# Designing a Minibinder for an AraC Family Ligand-Binding Domain

The target is an AraC family ligand binding domain-containing protein from the Brucella/Ochrobactrum group; the sequence shown may be one domain of it.

Target sequence: MTDNARSINGPRDVMRLKRDDATGLEAVAARFHSHAYDMHFHDEWLVGVTHAGVQDFFCRGKRRQSTPGRVILIEPGERHDGQAIEADGFTYNMLYMPQSLIRDAMGGNDAHIGFRETLADDGQLFHAVARACEAIFLEAPRLMIEDCRDQVTNHLARHLARHLGRT

Starting minibinder, the first incumbent: SSDESDRRRAAFYRDLRRIGKAALRRVRRIDPEAADPFERKIEEVIEAFERLVEEADEPFTAEELFQLLMEADAEFMSLIEEVERSARR

Structure prediction before any mutation:
């Protein structure tokens, strides 16, 4: 699903991705103005932040809209789609986080763990994700990328719950 | 402009201290008793880099400041490695 920066879906659509091998994080920066993704899923934890426009997506039986400043939360294996609903589209970052990273942050036990919600108003998490993506794209110093990873996991923790606590 | 140069320096000082703080957190997990002497050591390194940038005859470019940050990161990693070797004893 994720690719290096290219203009495939239309002349104004742009997608760029970069992986930091040391942390296993993968950063995406993209702009889409009309195209939708079909329902799919990933093996990673996905944490997205909307910078501009409206990102419309279906997840957990409901259509949701992420507007600027909002955070999208998709757990491994969770089916979702994505589309623009405004003529100007949307601009966002997405951070793909390996399952091992979240498992380690949870003390080695990630059984039945998932996100409480798929969409959040959390400025601290928003900025942590944006900074992590920027650091990865800039190939920032190793300690800086690792600090960004730690800040993301710190702010992500309040959105995690065991399976039976999905409400 | 001088405003842009001032902003680049401020960002460098912030980033330098951020990676120093990250290094200290890592040392505290490895060997809490090494943390105080390590903190003093990284402060010396931070101050040396800050002086180099502050006292330069001409402002550093963004590329030069990035390279300095990479050098500081490498030095902090080397200091962490020293703590790791001592903790294995």
């Amino acid at each position: 699903m994720t690719d290096n920066a290219r203009s495939i879906n239309g002349p104004r659509d742009v997608m760029r991705l970069k992986r930091d091998d040391a942390t296993g994080l993968e950063a995406v920066a993209a702009r889409f103005h009309s195209h939708a993704y079909d329902m799919h899923f990933h093996d990673e934890w996905l944490v997205g932040v909307t910078h501009a426009g409206v990102q419309d997506f279906f997840c957990r039986g409901k259509r949701r809209q992420s507007t600027p400043g909002r955070v999208i939360l998709i757990e491994p294996g969770e089916r979702h789609d994505g589309q623009a609903i405004e003529a100007d589209g949307f601009t966002y970052n997405m951070l793909y986080m390996p399952q091992s990273l979240i498992r380690d942050a949870m003390g080695g036990n990630d059984a039945h763990i998932g996100f409480r919600e798929t969409l959040a108003d959390d400025g601290q998490l928003f900025h942590a994700v944006a900074r992590a993506c920027e650091a990865i794209f800039l190939e920032a110093p190793r300690l800086m990328i690792e600090d960004c990873r730690d800040q993301v996991t710190n702010h992500l923790a309040r959105h995690l719950a065991r399976h039976l606590g999905r409400t | 402009s001088s405003d842009e140069s001032d902003r680049r320096r401020a960002a460098f000082y912030r980033d330098l201290r951020r990676i120093g703080k990250a290094a200290l957190r890592r040392v505290r997990r490895i060997d809490p008793e090494a943390a105080d002497p390590f903190e003093r050591k990284i402060e010396e390194v931070i101050e040396a880099f800050e002086r180099l940038v502050e006292e330069a005859d001409e402002p550093f470019t963004a590329e030069e400041l990035f390279q300095l940050l990479m050098e500081a990161d490498a030095e902090f990693m080397s200091l962490i490695e020293e703590v790791e070797r001592s903790a294995r004893r």

Every structure and every change in binding described here was computed by a model that scores predicted interfaces; none was measured.

## K21R and F76A

The first design carried two substitutions, K21R in helix 1 of the binder and F76A in helix 3. It was superior to the starting design by the score and became the incumbent. Lys21 had made no lasting contact with the target, whereas Arg21 packed against the target's Asp147 and formed a salt bridge with it. At position 76, the phenylalanine had packed on the target's Leu143, and the alanine left only a trace of that contact. Arginine's positive charge suits the acidic Asp147, which may account for some of the gain, but the two changes were never separated.

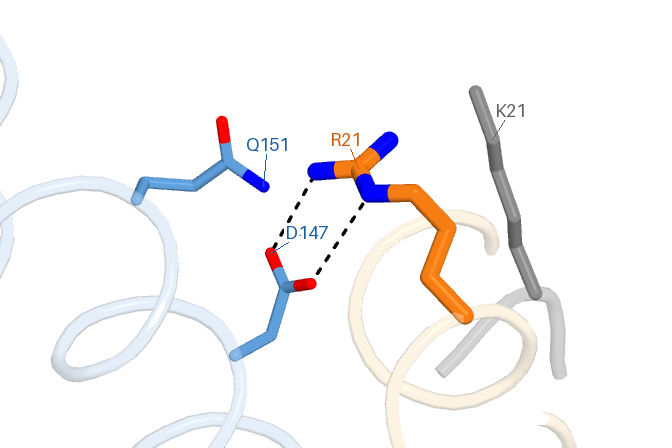
K21R, with the old side chain in gray, the new one in orange and the target's Asp147 and Gln151 in blue. In every panel, a dashed line is a polar contact in that particular model; the text follows the consensus of the predictions, so the two can differ.

## R18K and D73I

Next came R18K in helix 1 and D73I in helix 3. Predicted affinity fell sharply, and the incumbent stayed. In the incumbent, binder Arg18 packed on the target's Met144 and Asp147 and formed a salt bridge with Asp147, although it also sat near the like-charged Arg131. Binder Asp73 packed on the target's Pro141 and Leu143, and its side chain hydrogen-bonded to the backbone of Arg142 and Leu143. The model could not place the variant reliably, so there are no new contacts to compare. Isoleucine cannot make those side-chain hydrogen bonds, which probably hurt, though R18K may have contributed.

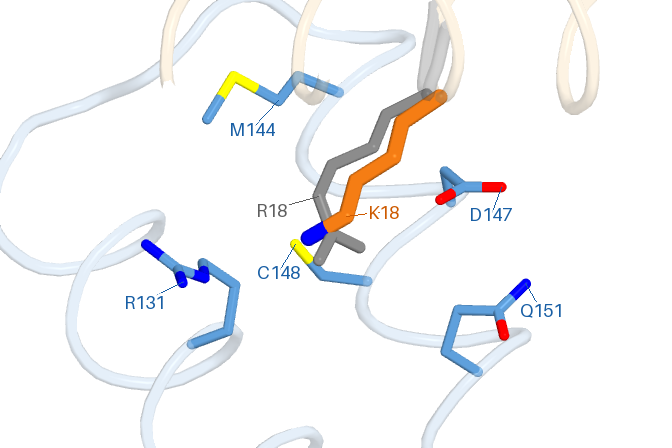
R18K, laid onto the earlier design's pose, with the target's Arg131, Met144, Asp147, Cys148 and Gln151.

## R25F and D73E

This design paired R25F in helix 1 with D73E in helix 3. It was predicted to destabilize the complex badly and was dropped. Binder Arg25 had formed salt bridges with the target's Asp147 and Asp150; Phe25 only grazed Asp150. Glu73, by contrast, kept the packing and the backbone hydrogen bonds of Asp73 and added packing on the target's Arg142. Binder Phe66 also lost its contact with the target's Ala140. The likelier cause is the lost charge at position 25, since an uncharged ring cannot pair with aspartates, but the longer acid at 73 cannot be cleared.

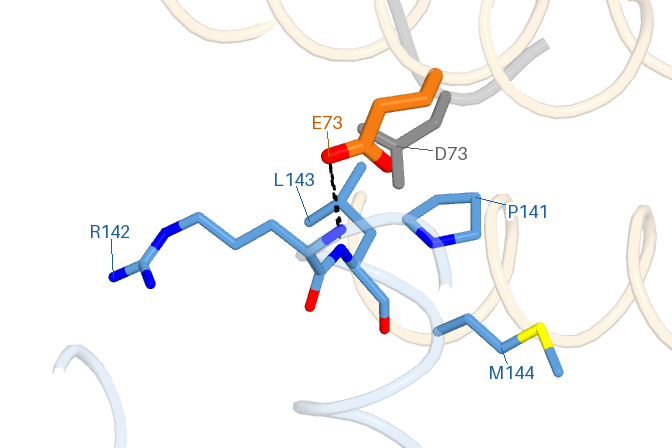
D73E, with the target's Pro141, Arg142, Leu143 and Met144.

## A23G and L69V

The substitutions here were A23G in helix 1 and L69V in helix 3. The design was inferior to the incumbent by the score and was not kept. Neither position changed its contacts: residue 23 lightly touched the target's Leu143 before and after, and residue 69 did the same with Pro141 and Met144. The one loss was at a distance, where binder Phe66 no longer packed on the target's Ala140. That is a thin explanation, and the contacts do not say which substitution was responsible.

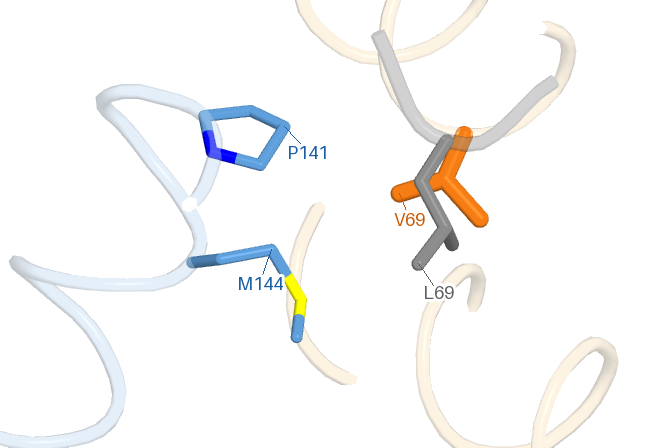
L69V, with the target's Pro141 and Met144.

## R25E and A76M

Position 25 was revisited with R25E, alongside A76M in helix 3. Expected affinity was reduced, and the incumbent remained in place. Glu25 kept none of the contacts that Arg25 had made with the target's Asp147 and Asp150, and binder Arg21 lost its own salt bridge with Asp147. Met76 touched the target's Leu143 no more firmly than alanine had, while binder Leu69 gained packing on Pro141. A negative charge facing two aspartates should be repelled, which is a plausible reason for the decline, with A76M as a possible accomplice.

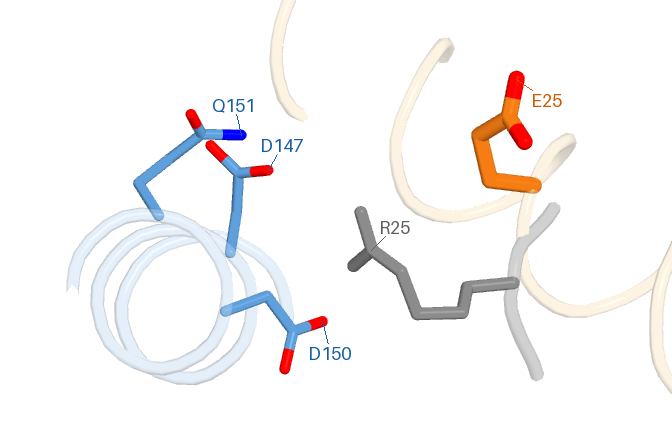
R25E, with the target's Asp147, Asp150 and Gln151.

## A62S and D73N

This design combined A62S and D73N, both in helix 3. It was predicted to stabilize the complex relative to the incumbent, and it took over that role. Residue 62 had no lasting target contact as alanine or as serine. Asn73 kept the packing of Asp73 on the target's Pro141 and Leu143 and still hydrogen-bonded through its side chain to the backbone of Leu143, but it gave up the hydrogen bond to the backbone of Arg142. No new contact explains the gain. The contacts show only that a neutral, polar side chain of the same size can hold this spot.

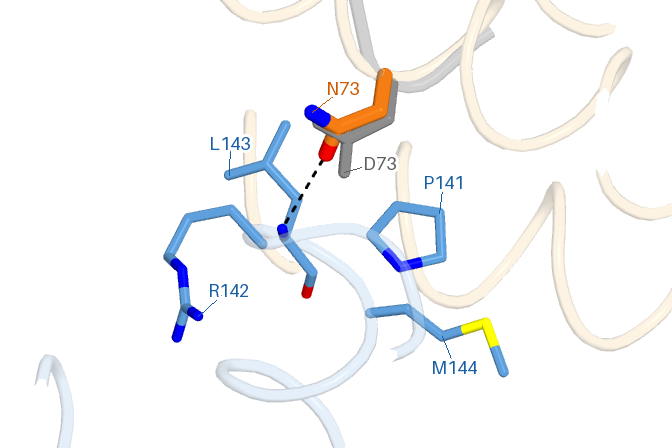
D73N, with the target's Pro141, Arg142, Leu143 and Met144.

## I19L and R21A

Two helix 1 positions changed together, I19L and R21A. The result was predicted to be damaging, and the incumbent held. Leu19 packed on the target's Leu143 and Met144 just as Ile19 had. Ala21 lost both the packing and the salt bridge that Arg21 had made with the target's Asp147, and binder Arg18 let go of Asp147 and Met144 as well. Binder Arg25 picked up a salt bridge with Asp147, and binder Arg29 one with Asp150, without making up the difference. Losing the positive charge at 21 is the plainest explanation, though I19L was not tested alone.

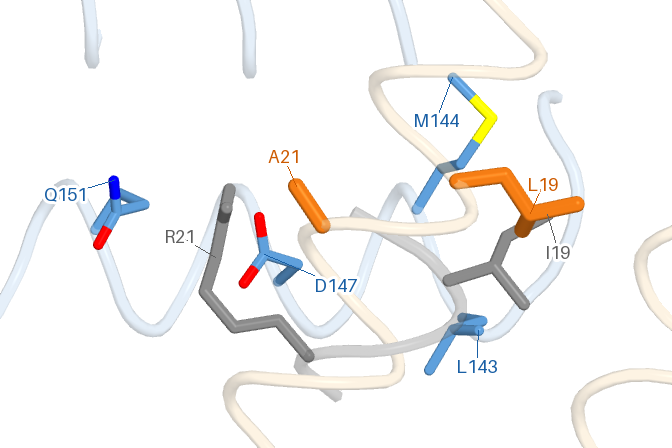
I19L and R21A, with the target's Leu143, Met144, Asp147 and Gln151.

## A22V

A single substitution, A22V, altered the middle of helix 1. By the score it was inferior, so it was not carried forward. Val22 packed on the same target residues as Ala22, Leu143 and Asp147. The changes lay around it: binder Ile19 moved its packing from the target's Leu143 to Pro141, and binder Arg21 lost its salt bridge with Asp147 while Arg25 gained one. The extra bulk may have nudged the neighboring side chains out of a better arrangement.

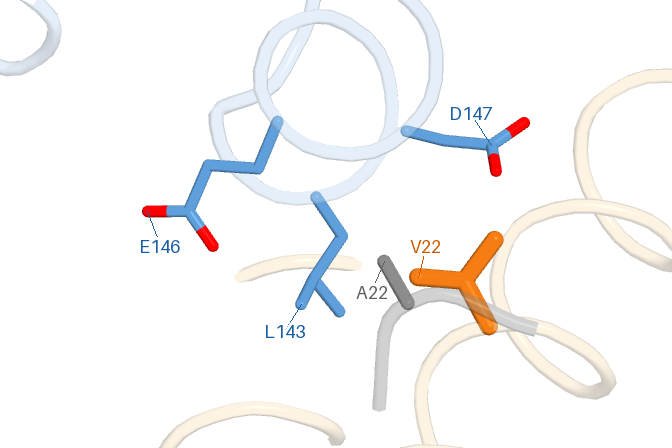
A22V, with the target's Leu143, Glu146 and Asp147.

## R18G

Here R18G replaced a long, charged side chain in helix 1 with none at all. The design was predicted to be advantageous and became the new incumbent. Arg18 had packed on the target's Met144, Asp147 and Cys148 and formed a salt bridge with Asp147, but it also lay close to the like-charged Arg131. Gly18 merely brushed Leu143 and Asp147. Binder Arg21 still paired with Asp147, so that aspartate was not left without a partner. The gain may reflect relief from crowding rather than from charge, because Arg21 now sat near Arg131 itself, and Arg25 near the target's Arg149.

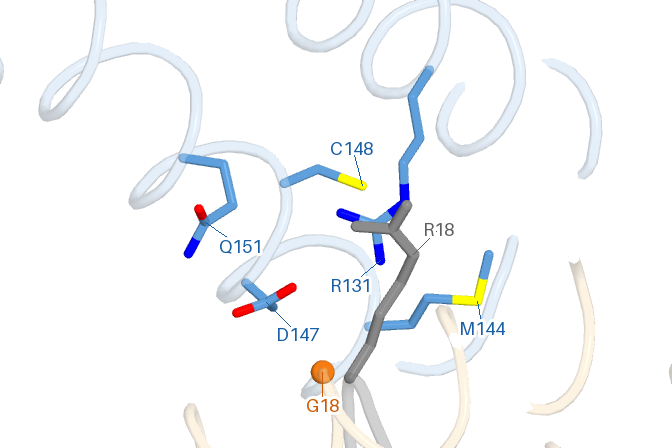
R18G, with the target's Arg131, Met144, Asp147, Cys148 and Gln151.

## D15W

The substitution D15W lay near the start of the helix 1 contact surface. It was predicted to be tolerated, scoring about level with the incumbent, which was retained. Asp15 had formed a salt bridge with the target's Arg131 and packed on Met144. Trp15 gave up the salt bridge, kept Met144 and added packing on Glu134 and Leu138. The broad aromatic surface seems to have roughly repaid the lost charge pair.

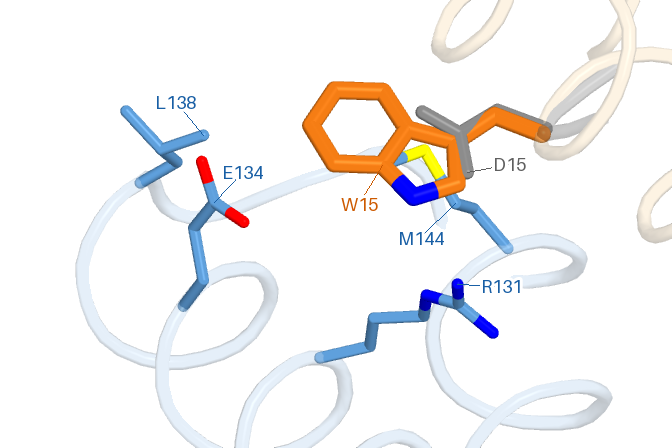
D15W, with the target's Arg131, Glu134, Leu138 and Met144.

## G18Q

Position 18 changed again, this time by G18Q. Predicted affinity dropped by a large margin, and the glycine stayed. On paper Gln18 did far more than Gly18: its side chain hydrogen-bonded to the target's Arg131 and Asp147 and to the backbone of Met144, and it packed on Met144 and Asp147. Meanwhile, binder Arg26 lost its packing on the target's Leu143. The added size may have cost more than the new bonds returned, but the contacts alone do not explain so large a fall.

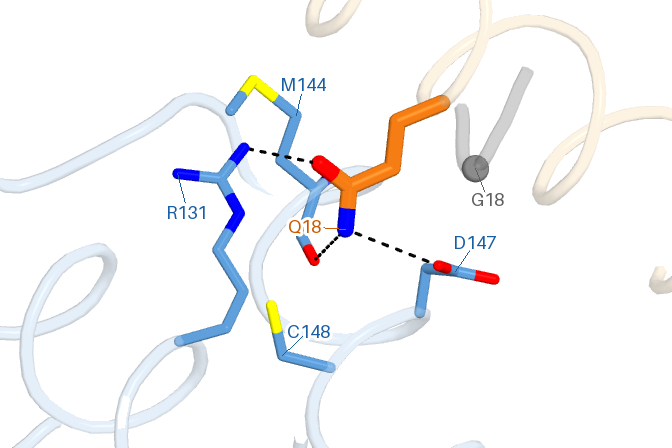
G18Q, with the target's Arg131, Met144, Asp147 and Cys148.

## R26N

R26N, also in helix 1, was tested by itself. It was expected to reduce affinity greatly, and the incumbent was kept. Arg26 had packed on the target's Leu143 and formed a salt bridge with Glu146. With asparagine, the model placed the binder differently on the target, and Asn26 instead packed on Gly77 and hydrogen-bonded to its backbone. Asparagine is shorter and uncharged, so it cannot replace the charge pairing with Glu146, which may have helped hold the original arrangement.

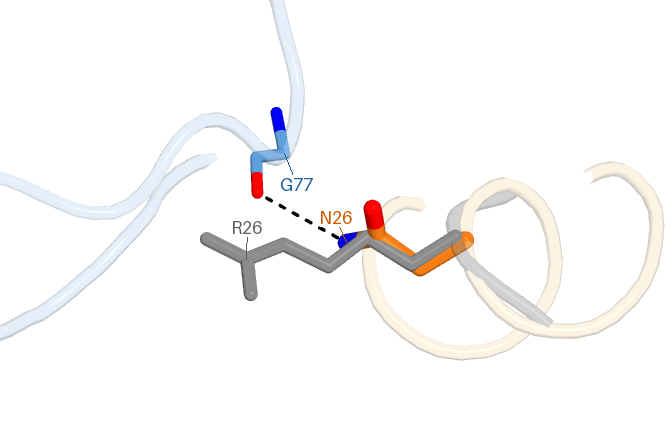
R26N, with the old binder laid onto the new pose and the target's Gly77 drawn.

## R21Q and L69F

This design joined R21Q in helix 1 to L69F in helix 3. The pair came out inferior by the score and was set aside. Gln21 kept no lasting contact, so the salt bridge between Arg21 and the target's Asp147 was gone, although binder Arg25 formed one there instead. Phe69 packed properly on the target's Pro141 and Met144, which Leu69 had only skimmed. The larger ring thus brought more contact without a net benefit, and the missing charge at 21 is a reasonable suspect.

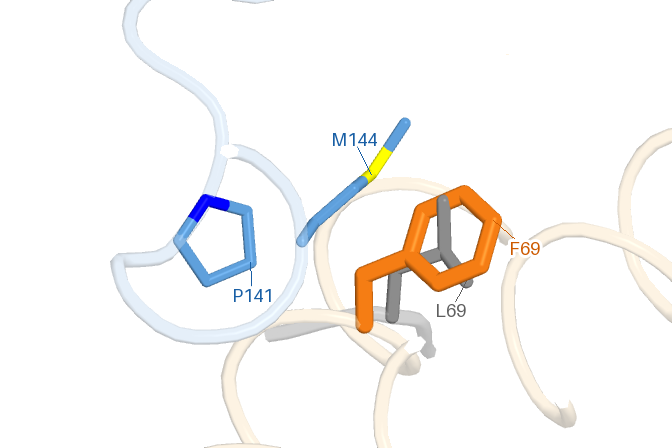
L69F, with the target's Pro141 and Met144.

## A22L

A22L placed a still larger hydrophobic side chain at position 22. The complex was predicted to be destabilized, and alanine remained in the incumbent. Leu22 retained the packing on the target's Leu143 and Asp147 and extended it to Glu146. In exchange, binder Arg25 lost its packing on Asp150. As with valine, the added bulk may have disturbed charged neighbors that mattered more than the extra contact.

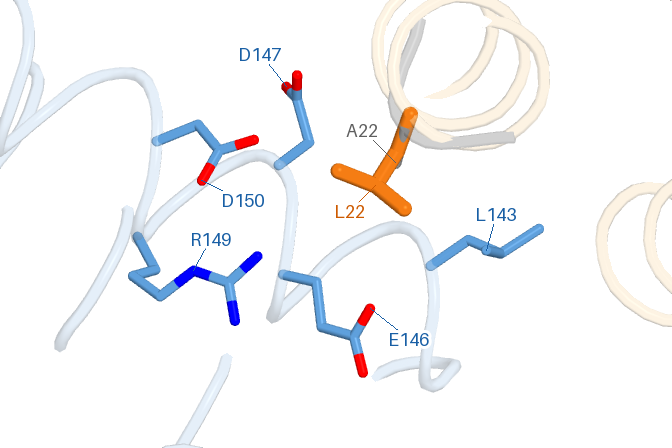
A22L, with the target's Leu143, Glu146, Asp147, Arg149 and Asp150.

## F66M

In helix 3, F66M exchanged an aromatic side chain for a flexible, linear one. The score barely moved, and the incumbent was retained. Phe66 had packed on the target's Leu138, Ala140 and Pro141; Met66 packed on Leu138 alone. Methionine is still hydrophobic and sizeable, which may be why the narrower contact was tolerated.

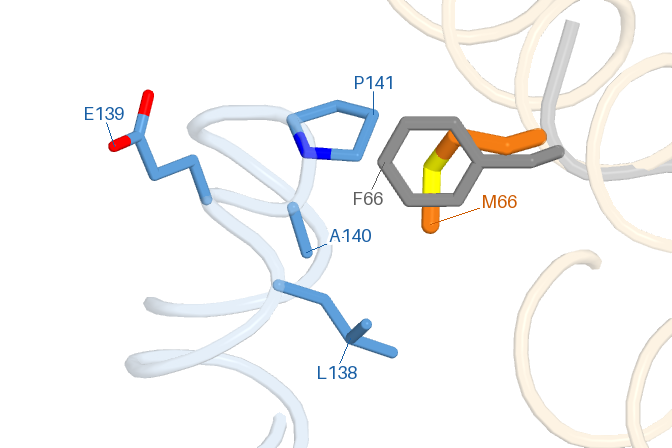
F66M, with the target's Leu138, Glu139, Ala140 and Pro141.

## R21W and F66D

Both helices changed in this design, through R21W and F66D. It was predicted to be damaging and was not adopted. Trp21 only skirted the target's Asp147 and Gln151, in place of the arginine's salt bridge with Asp147. Asp66 lost all of the packing that Phe66 had made on Leu138, Ala140 and Pro141. A charged side chain is poorly suited to that largely nonpolar patch, and tryptophan cannot pair with an aspartate as arginine does; either change could explain the decline.

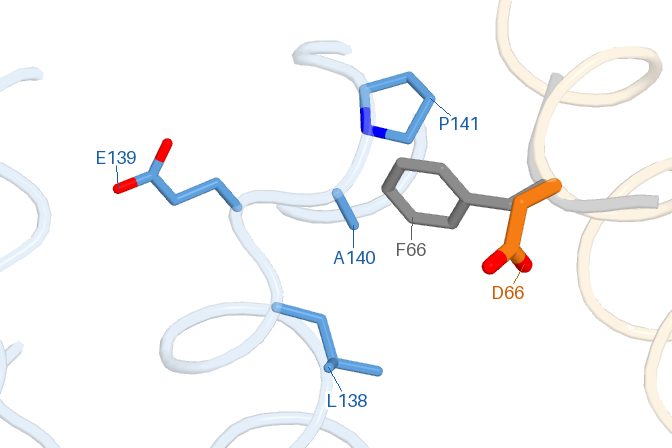
F66D, with the target's Leu138, Glu139, Ala140 and Pro141.

## G18Y

G18Y put a large aromatic side chain at position 18. Affinity was predicted to fall, and Gly18 was kept. Tyr18 packed on the target's Met144, Asp147 and Cys148 and hydrogen-bonded to Asp147. Yet binder Asp15 lost its salt bridge with the target's Arg131, and binder Arg14 lost its packing on the same residue. The bulky ring may have gained its own contacts at its neighbors' expense.

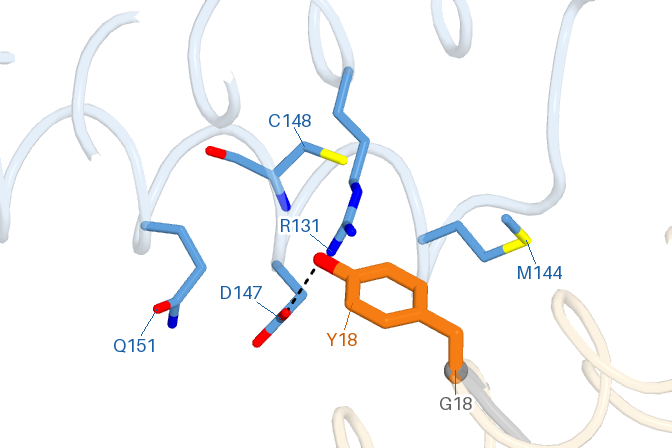
G18Y, with the old binder laid onto the new pose and the target's Arg131, Met144, Asp147, Cys148 and Gln151.

## The final design

The best design overall was the one that introduced R18G. It carried K21R, F76A, A62S, D73N and R18G, and it ranked far above the starting design, with a confidently predicted interface.

Final sequence: SSDESDRRRAAFYRDLRGIGRAALRRVRRIDPEAADPFERKIEEVIEAFERLVEEADEPFTSEELFQLLMEANAEAMSLIEEVERSARR

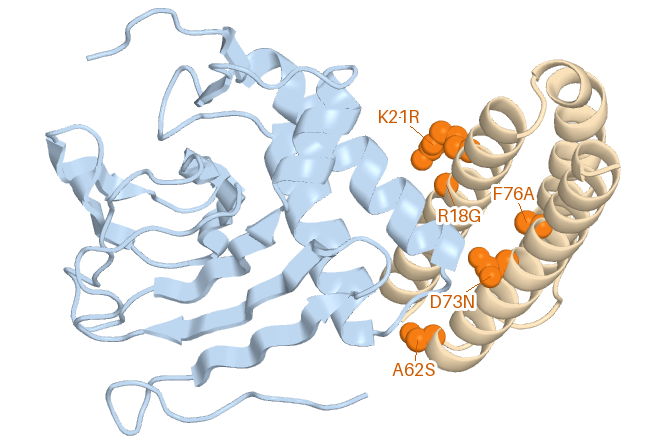
The whole final complex, with the target in pale blue, the binder in pale orange and the side chains that differ from the start as orange spheres.

## What this target wants from a binder

The predictions favor a helix 1 that brings positive charge to the target's acidic residues. Arg26, which pairs with Glu146, has the clearest support, because changing it alone was heavily penalized. Arg21, facing Asp147, and Arg25, facing Asp150, look similarly valuable: every replacement tried for either arginine scored worse, though always alongside a second change.

Between these arginines, the predictions favor small residues. Alanine at 22 outscored valine and leucine, each tested alone. Glycine at 18 outscored arginine, glutamine and tyrosine, also alone, even though all three made more contacts. Position 15 is more permissive, with aspartate and tryptophan nearly equal.

Helix 3 supplies the hydrophobic side. Position 66 wants a sizeable nonpolar side chain: phenylalanine and methionine scored alike, while aspartate appeared in a losing pair. Position 73 seems to want a compact polar side chain that can reach the backbone of Leu143. Asparagine was in the winning pair there, and isoleucine and glutamate were in heavily losing ones, but none was tested alone. Met70, Met77 and Ile80 pack on Pro141 or Leu143 and were never varied, so their importance is only inferred.

What to avoid, on these predictions, is acidic or uncharged side chains opposite the target's acids, and bulk at positions 18 and 22. More contacts did not reliably mean a better score: a new side chain has to be judged by what it does to its neighbors as well as by what it touches.